Designing a nanobody against nucleoside 2-deoxyribosyltransferase

Target, nucleoside 2-deoxyribosyltransferase: MKIYFSHPTFTFRTDTEEFCIKMIREKFNDIEKIFNPLKYGLKHDVRSFIHESDAVVGMAISEKFTFLVQNEMKEGKKWGADLYTIRVQNKEKIGEIEEGMPKEIQKLSKEESDKFTNELMKKNRESFWSLLLGKHGSRF

Starting nanobody, numbered sequentially rather than by an antibody scheme: QVQLQESGGGLVQAGGSLRLSCVASGRISIYNLMVWFRQAPGKERKFVAAIYVDSTNYAESVKGRFTISRDNAKNTVHLQMNSLKPEDTAVYYCHSLAFSTGPQYWGKGTQVTVSS

Here is the predicted structure of the unmutated complex.
């Protein structure tokens, strides 16, 4: 079984990302591959990975799908992948993997996604910079 | 597809100043995280400074000496480097991350050499 993990770029290299990957490995049997977009950051065409996936697991944050995540989930569904959702309220409150794309979760526009990301950064400035850049500021 | 090009590197005496520029070939916004990294020979690439919207962050080793700024009209990010030290000698790289679309971009780097 091949799985594409669709999650916002600002969650790259976070404990939340790692925990979600662990949840995916525990939920699904006979995983051949998890496509994590972090590993393909220098290549911007992830569509081929989405197209060969049997499932797409999308991360919703604070009951919202960012523009990136909803577009990747839509692409997966178009090519016959089963959709799943992980609801993340914060790094300490992460829900179980749910089937489908829950309708009550808000689908943000590109502009709304940019503003949403900025609001998260403002509320968690110290945590945001520490998480994004790592303890030593050399995660890249 | 965005391409990043650094400029403004060169040879300077200790205590001097340089201003680096990073020009993007495609549109970038205030919501692009823009980062300067540096890499000395035989060492790992290290964080220098970052700007996101109106928020900045600096490595402790450069705080008070370096200033990151953004000119969105020109798709350009600058690094003003004052009170330069020999230990600032490195290749400086520009990096962009678009949170909403997901891609990361790297520049090719510009050499900064600080003589004692």
């Amino acid at each position: 079984m091949k799985i594409y993990f669709s999650h916002p770029t600002f969650t790259f290299r976070t404990d939340t990302e790692e925990f979600c990957i662990k949840m995916i490995r525990e939920k699904f049997n006979d995983i051949e591959k998890i496509f994590n977009p972090l590993k393909y950051g220098l290549k911007h065409d992830v569509r081929s990975f989405i197209h060969e996936s049997d499932a797409v697991v999308g991360m919703a944050i604070s009951e919202k799908f960012t523009f990136l995540v909803q577009n990747e989930m839509k692409e997966g569904k178009k090519w016959g992948a089963d959709l799943y959702t992980i609801r993340v309220q914060n790094k300490e409150k992460i829900g179980e993997i749910e089937e489908g794309m829950p309708k009550e979760i808000q689908k943000l526009s590109k502009e709304e996604s940019d503003k949403f990301t900025n609001e998260l950064m403002k509320k968690n400035r110290e945590s945001f910079w520490s998480l994004l850049l790592g303890k030593h500021g050399s995660r890249f | 597809q965005v391409q990043l090009q650094e400029s403004g590197g060169g040879l300077v005496q200790a205590g001097g100043s340089l201003r680096l520029s990073c020009v993007a070939s495609g549109r970038i916004s205030i919501y692009n995280l823009m980062v300067w990294f540096r890499q000395a020979p035989g060492k790992e690439r290290k964080f220098v400074a970052a700007i996101y919207v109106d928020s900045t962050n600096y490595a402790e080793s450069v705080k008070g000496r370096f200033t990151i700024s953004r000119d969105n009209a020109k798709n350009t990010v600058h690094l003003q480097m004052n009170s330069l030290k020999p230990e600032d000698t490195a290749v400086y790289y520009c990096h962009s991350l678009a949170f909403s679309t997901g891609p990361q971009y790297w520049g090719k780097g510009t050499q900064v050499t600080v003589s004692s």

All structures and binding effects here are model predictions, and experiments might show something different.

Candidate 1. What happens when the nanobody's serine 55, in CDR2, is mutated to leucine?

Result: Predicted binding is weaker. Ser55 lies against the target's Arg125 and Trp129 and hydrogen-bonds to the tryptophan. With leucine, the model cannot place the nanobody reliably. Leucine is bulkier and its side chain cannot hydrogen-bond, so this spot may prefer a compact polar residue. The starting sequence remains the working design.

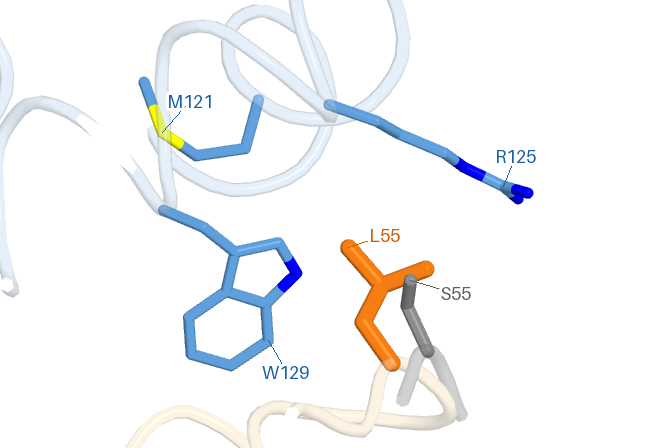
Serine 55 (gray, the old side chain) to leucine (orange, the new one), with the target's Met121, Arg125 and Trp129 in blue. Each close-up shows one of several predicted models, with close polar atoms joined by dashes; the description keeps to bonds found in a majority of the models.

Candidate 2. How does the nanobody respond to changing threonine 56 to tyrosine, also in CDR2?

Result: Predicted binding is about the same. Threonine only grazes the target's Trp129, and the larger tyrosine does no more. Elsewhere, the nanobody's Leu97 loses contact with the target's Thr9, at no apparent cost. The mutation is not kept.

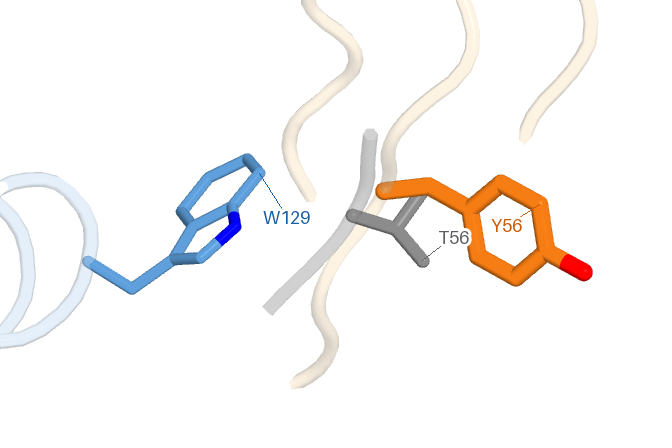
Threonine 56 to tyrosine, shown with the target's Trp129.

Candidate 3. What is the effect of mutating tyrosine 52 to glutamate in CDR2?

Result: The candidate is predicted to bind far worse. Tyr52 nestles among the target's Asn118, Met121, Phe128 and Trp129, all in helices, and hydrogen-bonds to the backbone of Asn118. Glutamate leaves no dependable model of the complex. A largely nonpolar patch like this probably needs a broad ring, which a flexible, charged side chain cannot replace. Tyr52 stays.

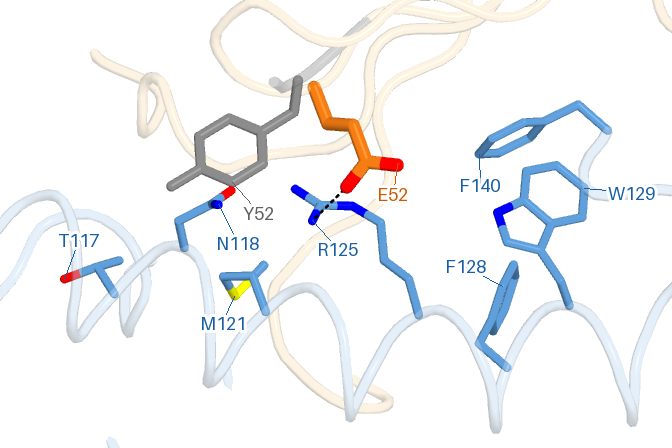
Tyrosine 52 to glutamate, with target residues including Asn118, Met121, Phe128 and Trp129.

Candidate 4. Does changing tyrosine 105 to leucine, in CDR3, make a difference?

Result: The candidate performs about as well as the working design in silico. Neither side chain makes lasting contact with the target, which may be why the swap matters so little. The nanobody's Leu97 again parts from the target's Thr9. The working design is unchanged.

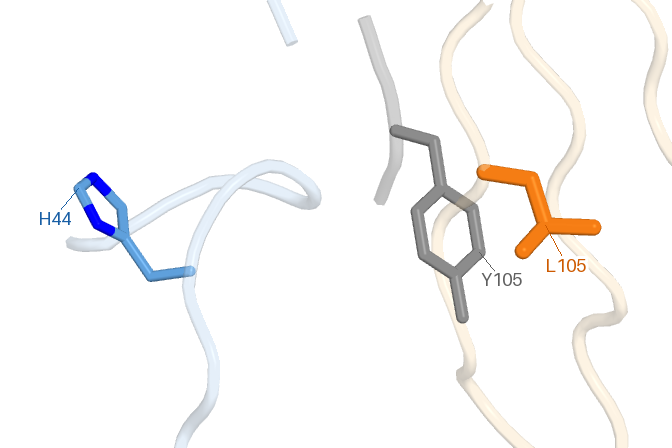
Tyrosine 105 to leucine, shown with the target's His44.

Candidate 5. What follows from mutating proline 103 to leucine in CDR3?

Result: The candidate is predicted to bind better. The contacts do not explain this: neither residue touches the target consistently, and the only other difference is the same loss of Leu97's contact with the target's Thr9. Proline restricts the backbone, so replacing it might let the loop settle differently, but that is conjecture. Leu103 joins the working design.

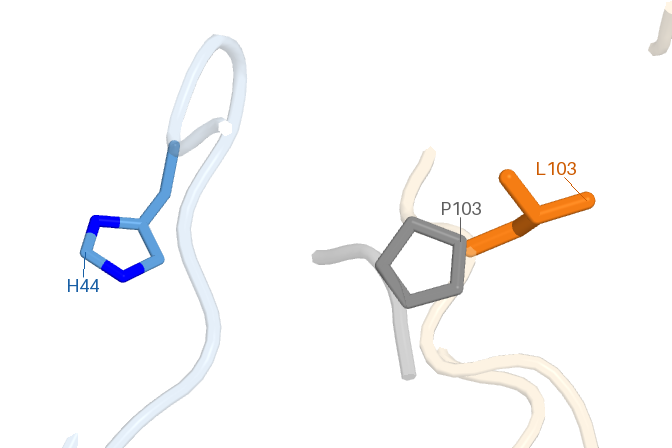
Proline 103 to leucine, shown with the target's His44.

Candidate 6. How does the design fare with histidine 95 changed to phenylalanine, at the base of CDR3?

Result: By the model, it is about as likely to bind as before. Either ring rests against Phe140, the target's terminal residue, so one seems able to stand in for the other. The nanobody's Ser55 picks up contact with the target's Arg125, and its Gln104 with the target's Leu42, without a net benefit. His95 is retained.

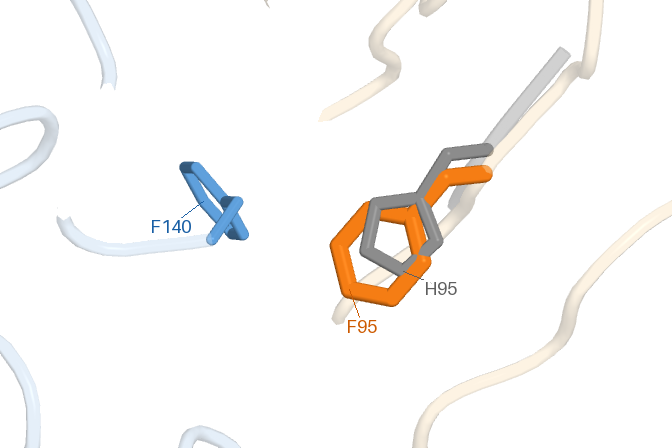
Histidine 95 to phenylalanine, shown with the target's Phe140.

Candidate 7. What happens when serine 100, in CDR3, is mutated to glycine?

Result: This is expected to be a weaker binder. Ser100 forms a backbone-to-backbone hydrogen bond with the target's Leu68 and also hydrogen-bonds to its Asp114. Glycine keeps the backbone bond but loses the one to Asp114. The nanobody's Leu97 gains contact with the target's Leu42, while Tyr52 draws away from the target's Asn118. A polar side chain seems useful here, though glycine may also loosen the loop. Ser100 stays.

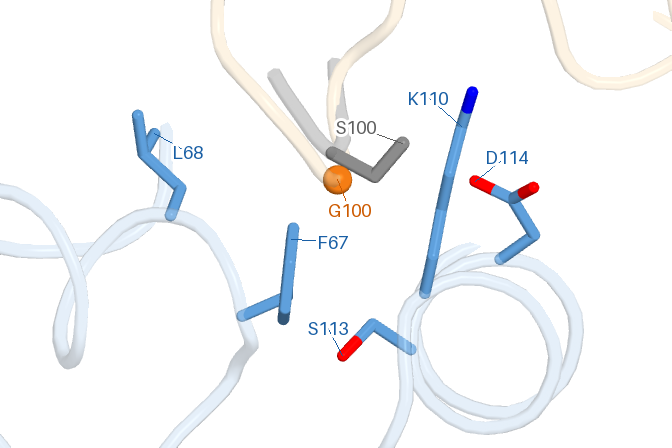
Serine 100 to glycine, with the target's Phe67, Leu68, Lys110, Ser113 and Asp114.

Candidate 8. What is the combined effect of tyrosine 52 to asparagine in CDR2 and leucine 97 to threonine in CDR3?

Result: The pair underperforms by a wide margin in silico. In the working design, Tyr52 lies against the target's Asn118, Phe128 and Trp129, whereas Leu97 just brushes its Phe140. After both mutations, the binding arrangement is uncertain. Losing the ring is the likelier cause, given candidate 3, but the two effects cannot be separated. Neither mutation is kept.

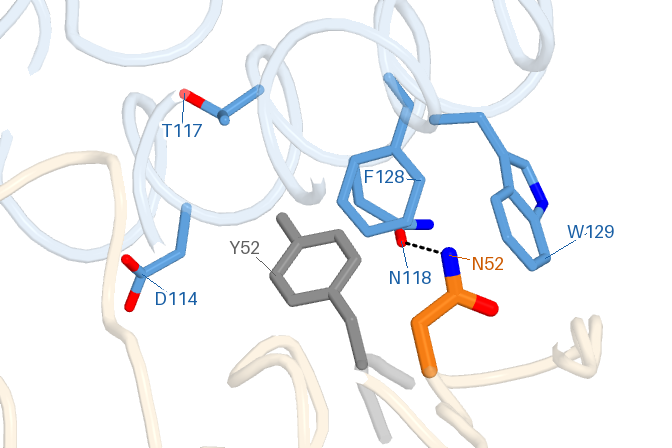
Tyrosine 52 to asparagine, with target residues including Asn118, Phe128 and Trp129.

Candidate 9. How does the nanobody respond to mutating tyrosine 31 to arginine in CDR1?

Result: Predicted binding is much weaker. Tyr31 lies along a target helix, touching Asp114, Lys115 and Asn118. Arginine could in principle pair with Asp114, yet the model finds no convincing way to dock this candidate. The flat ring may fit the helix surface better, and a positive charge could be unwelcome near Lys115. Tyr31 stays.

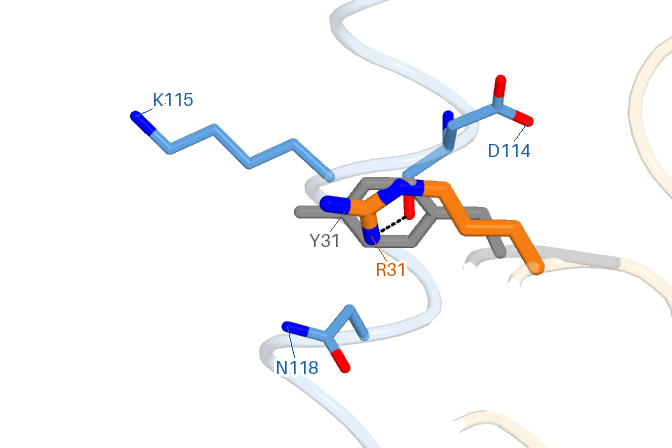
Tyrosine 31 to arginine, with the target's Asp114, Lys115 and Asn118.

Candidate 10. What follows from changing serine 55 to aspartate in CDR2?

Result: The candidate outperforms the working design in silico. Like serine, aspartate touches the target's Trp129 and hydrogen-bonds to it. It also contacts Met121 and forms a salt bridge with Arg125, in a target loop, while the nanobody's Thr56 gains a backbone hydrogen bond to the same arginine. Alongside the leucine of candidate 1, this suggests that the site favors a short polar side chain, especially one whose charge complements Arg125. Asp55 is carried forward with Leu103.

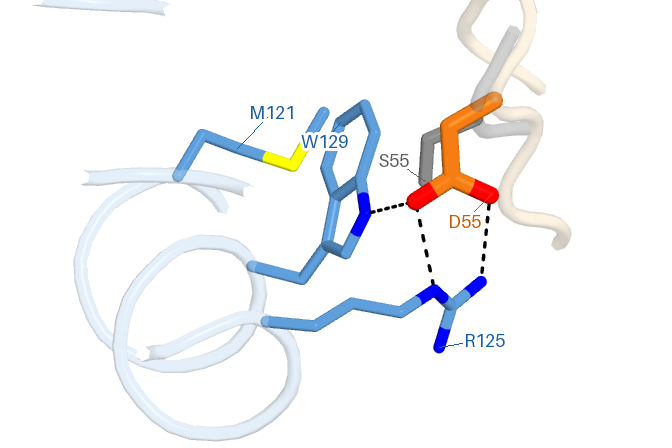
Serine 55 to aspartate, with the target's Met121, Arg125 and Trp129.

Candidate 11. How does the design fare with tyrosine 52 to threonine in CDR2 and serine 100 to arginine in CDR3?

Result: It is far less likely to bind, by the model. Beforehand, Tyr52 sits against the target's Asn118, Met121, Phe128 and Trp129, and Ser100 hydrogen-bonds to its Leu68 and Asp114. Afterward, no trustworthy complex emerges. Threonine is probably too small to cover the tyrosine's patch, and arginine might be repelled by the target's Lys110, but either or both could be responsible. The working design is unchanged.

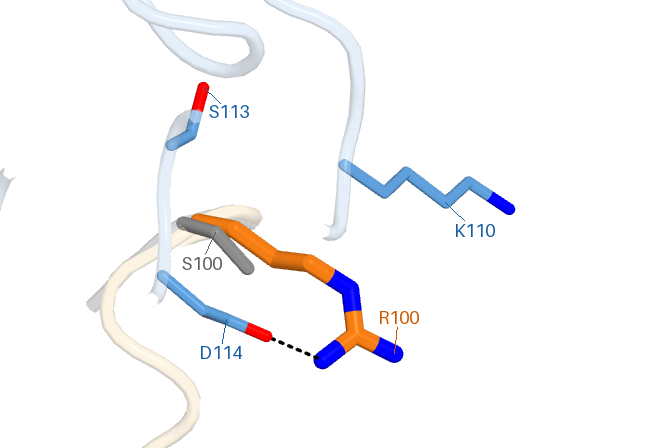
Serine 100 to arginine, with the target's Lys110, Ser113 and Asp114.

Candidate 12. What is the effect of mutating phenylalanine 99 to serine in CDR3?

Result: The candidate is predicted to bind worse. Phe99 fits among the target's Thr9, Thr117, Phe128 and Leu132. Serine makes only a backbone hydrogen bond to Thr9, and the nanobody's Thr101 also loses contact with the target's Phe67. That bond apparently cannot make up for the nonpolar surface the ring buries. Phe99 stays.

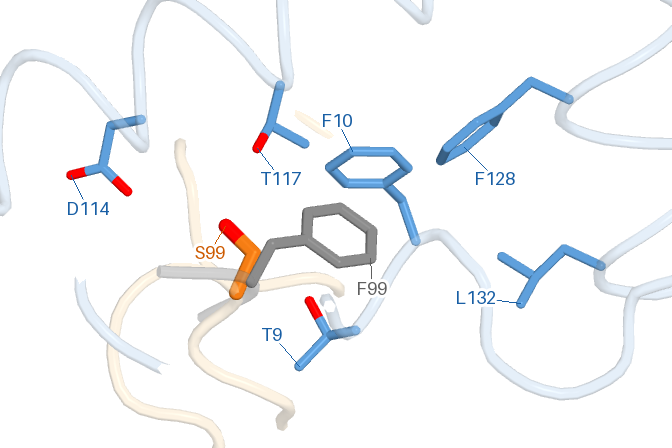
Phenylalanine 99 to serine, with target residues including Thr9, Thr117, Phe128 and Leu132.

Candidate 13. What happens when tyrosine 52, in CDR2, is changed to leucine?

Result: Predicted binding is weaker. Leucine still reaches the target's Met121 but gives up Asn118, Phe128 and Trp129. The nanobody's Phe99 also loses Phe128, while Ser100 gains contact with the target's Lys110. The drop is smaller than in the candidates with polar replacements at 52, which suggests that hydrophobicity does part of the job and the aromatic ring's reach does more. Tyr52 is retained.

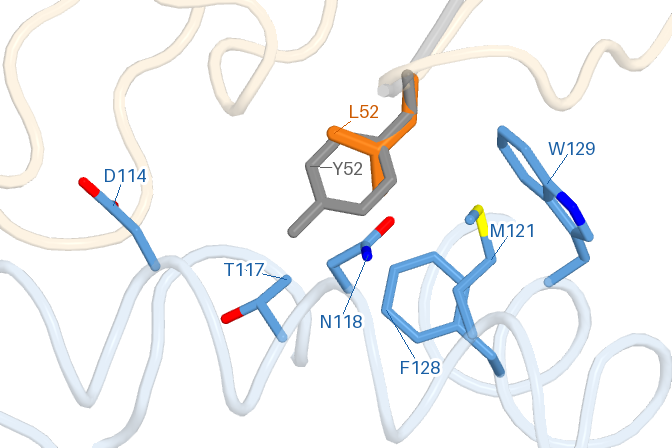
Tyrosine 52 to leucine, with target residues including Asn118, Met121, Phe128 and Trp129.

Candidate 14. What is the combined effect of threonine 56 to tyrosine in CDR2 and serine 100 to glutamine in CDR3?

Result: This is expected to be a stronger binder. Tyr56 keeps the backbone hydrogen bond that threonine makes to the target's Arg125. Gln100 gives up serine's bonds to the target's Leu68 and Asp114, but reaches Phe67, Lys110 and Ser113, and hydrogen-bonds to Thr117 and the backbone of Ser113. The nanobody's Thr101 loses contact with Phe67.

Glutamine's longer, neutral side chain plausibly suits these polar groups on the target helix. Tyr56 alone made little difference in candidate 2, which also points toward glutamine, but that was an earlier background, so the credit remains uncertain. Both mutations enter the working design.

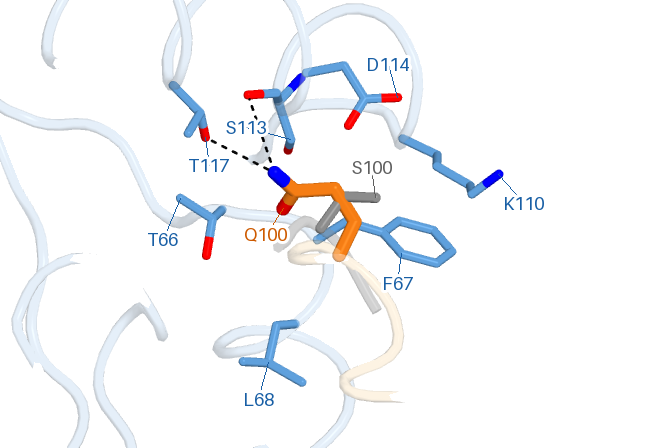
Serine 100 to glutamine, with target residues including Phe67, Lys110, Ser113 and Thr117.

Candidate 15. What follows from tyrosine 31 to arginine in CDR1 together with phenylalanine 99 to tryptophan in CDR3?

Result: The candidate is predicted to bind much worse. In the working design, Tyr31 touches the target's Asp114, Lys115 and Asn118, while Phe99 contacts its Thr9, Thr117 and Phe128, with a backbone hydrogen bond to Thr9. The double mutant cannot be positioned with any certainty. Arg31 alone caused a large drop in candidate 9, so this says little about whether tryptophan fits at 99. Neither mutation is kept.

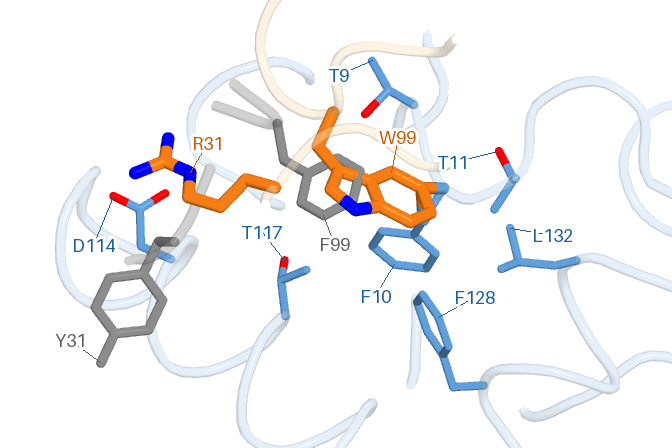
Phenylalanine 99 to tryptophan, made along with tyrosine 31 to arginine, with target residues including Thr9, Thr117 and Phe128.

Candidate 16. How does the design fare with tyrosine 31 to phenylalanine in CDR1 and glutamine 100 to serine in CDR3?

Result: Predicted binding is far weaker. The mutations remove the hydroxyl from the ring that lies against the target's Asp114, Lys115 and Asn118, and shorten the side chain that hydrogen-bonds to its Ser113 and Thr117. The model no longer settles on a binding arrangement. Earlier designs tolerate Ser100, hinting that the Tyr31 hydroxyl matters, but no hydrogen bond from it is seen and neither change is isolated here. The working design stands.

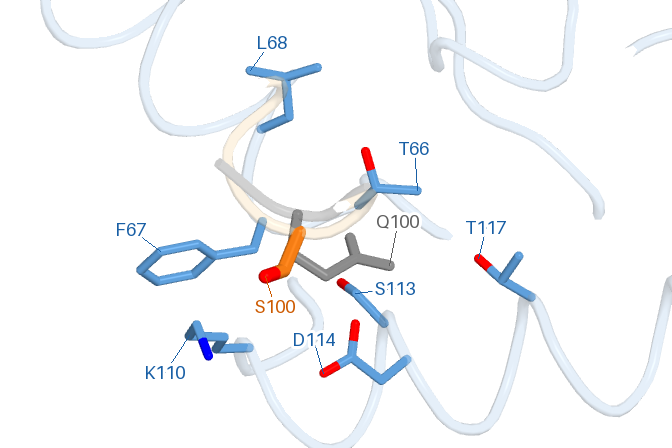
Glutamine 100 to serine, with target residues including Phe67, Lys110, Ser113 and Thr117.

The best design overall is candidate 14, which carries serine 55 to aspartate, threonine 56 to tyrosine, serine 100 to glutamine and proline 103 to leucine. It is predicted to bind far better than the starting nanobody, with moderate confidence in the modelled interface.

Final nanobody: QVQLQESGGGLVQAGGSLRLSCVASGRISIYNLMVWFRQAPGKERKFVAAIYVDDYNYAESVKGRFTISRDNAKNTVHLQMNSLKPEDTAVYYCHSLAFQTGLQYWGKGTQVTVSS

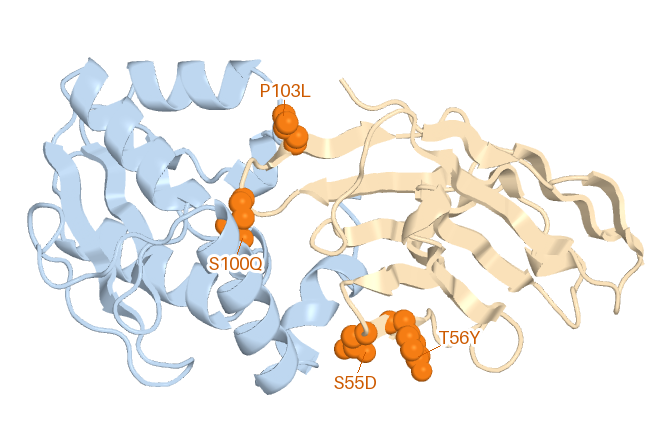
The whole final complex, with the target in pale blue, the nanobody in pale orange and the side chains that differ from the start as orange spheres.

Against this target, the predictions favor an interface carried by three aromatic nanobody residues. Tyr31 lies along the target's Asp114, Lys115 and Asn118, Tyr52 covers Asn118, Met121, Phe128 and Trp129, and Phe99 fits among Thr9, Thr117 and Phe128. The nanobody's Leu33, Phe37 and Phe47 add nonpolar contacts, though their importance is untested.

Around this core, the model favors a short acidic side chain at 55, to meet the target's Arg125 and Trp129, and probably a neutral polar one at 100, long enough to reach Ser113 and Thr117. Leucine is preferred to proline at 103 for reasons the contacts leave open, while positions 56, 95 and 105 tolerate the swaps tried. The predictions argue against giving up the ring at 52 or 99, and against arginine at 31, leucine at 55 and glycine at 100.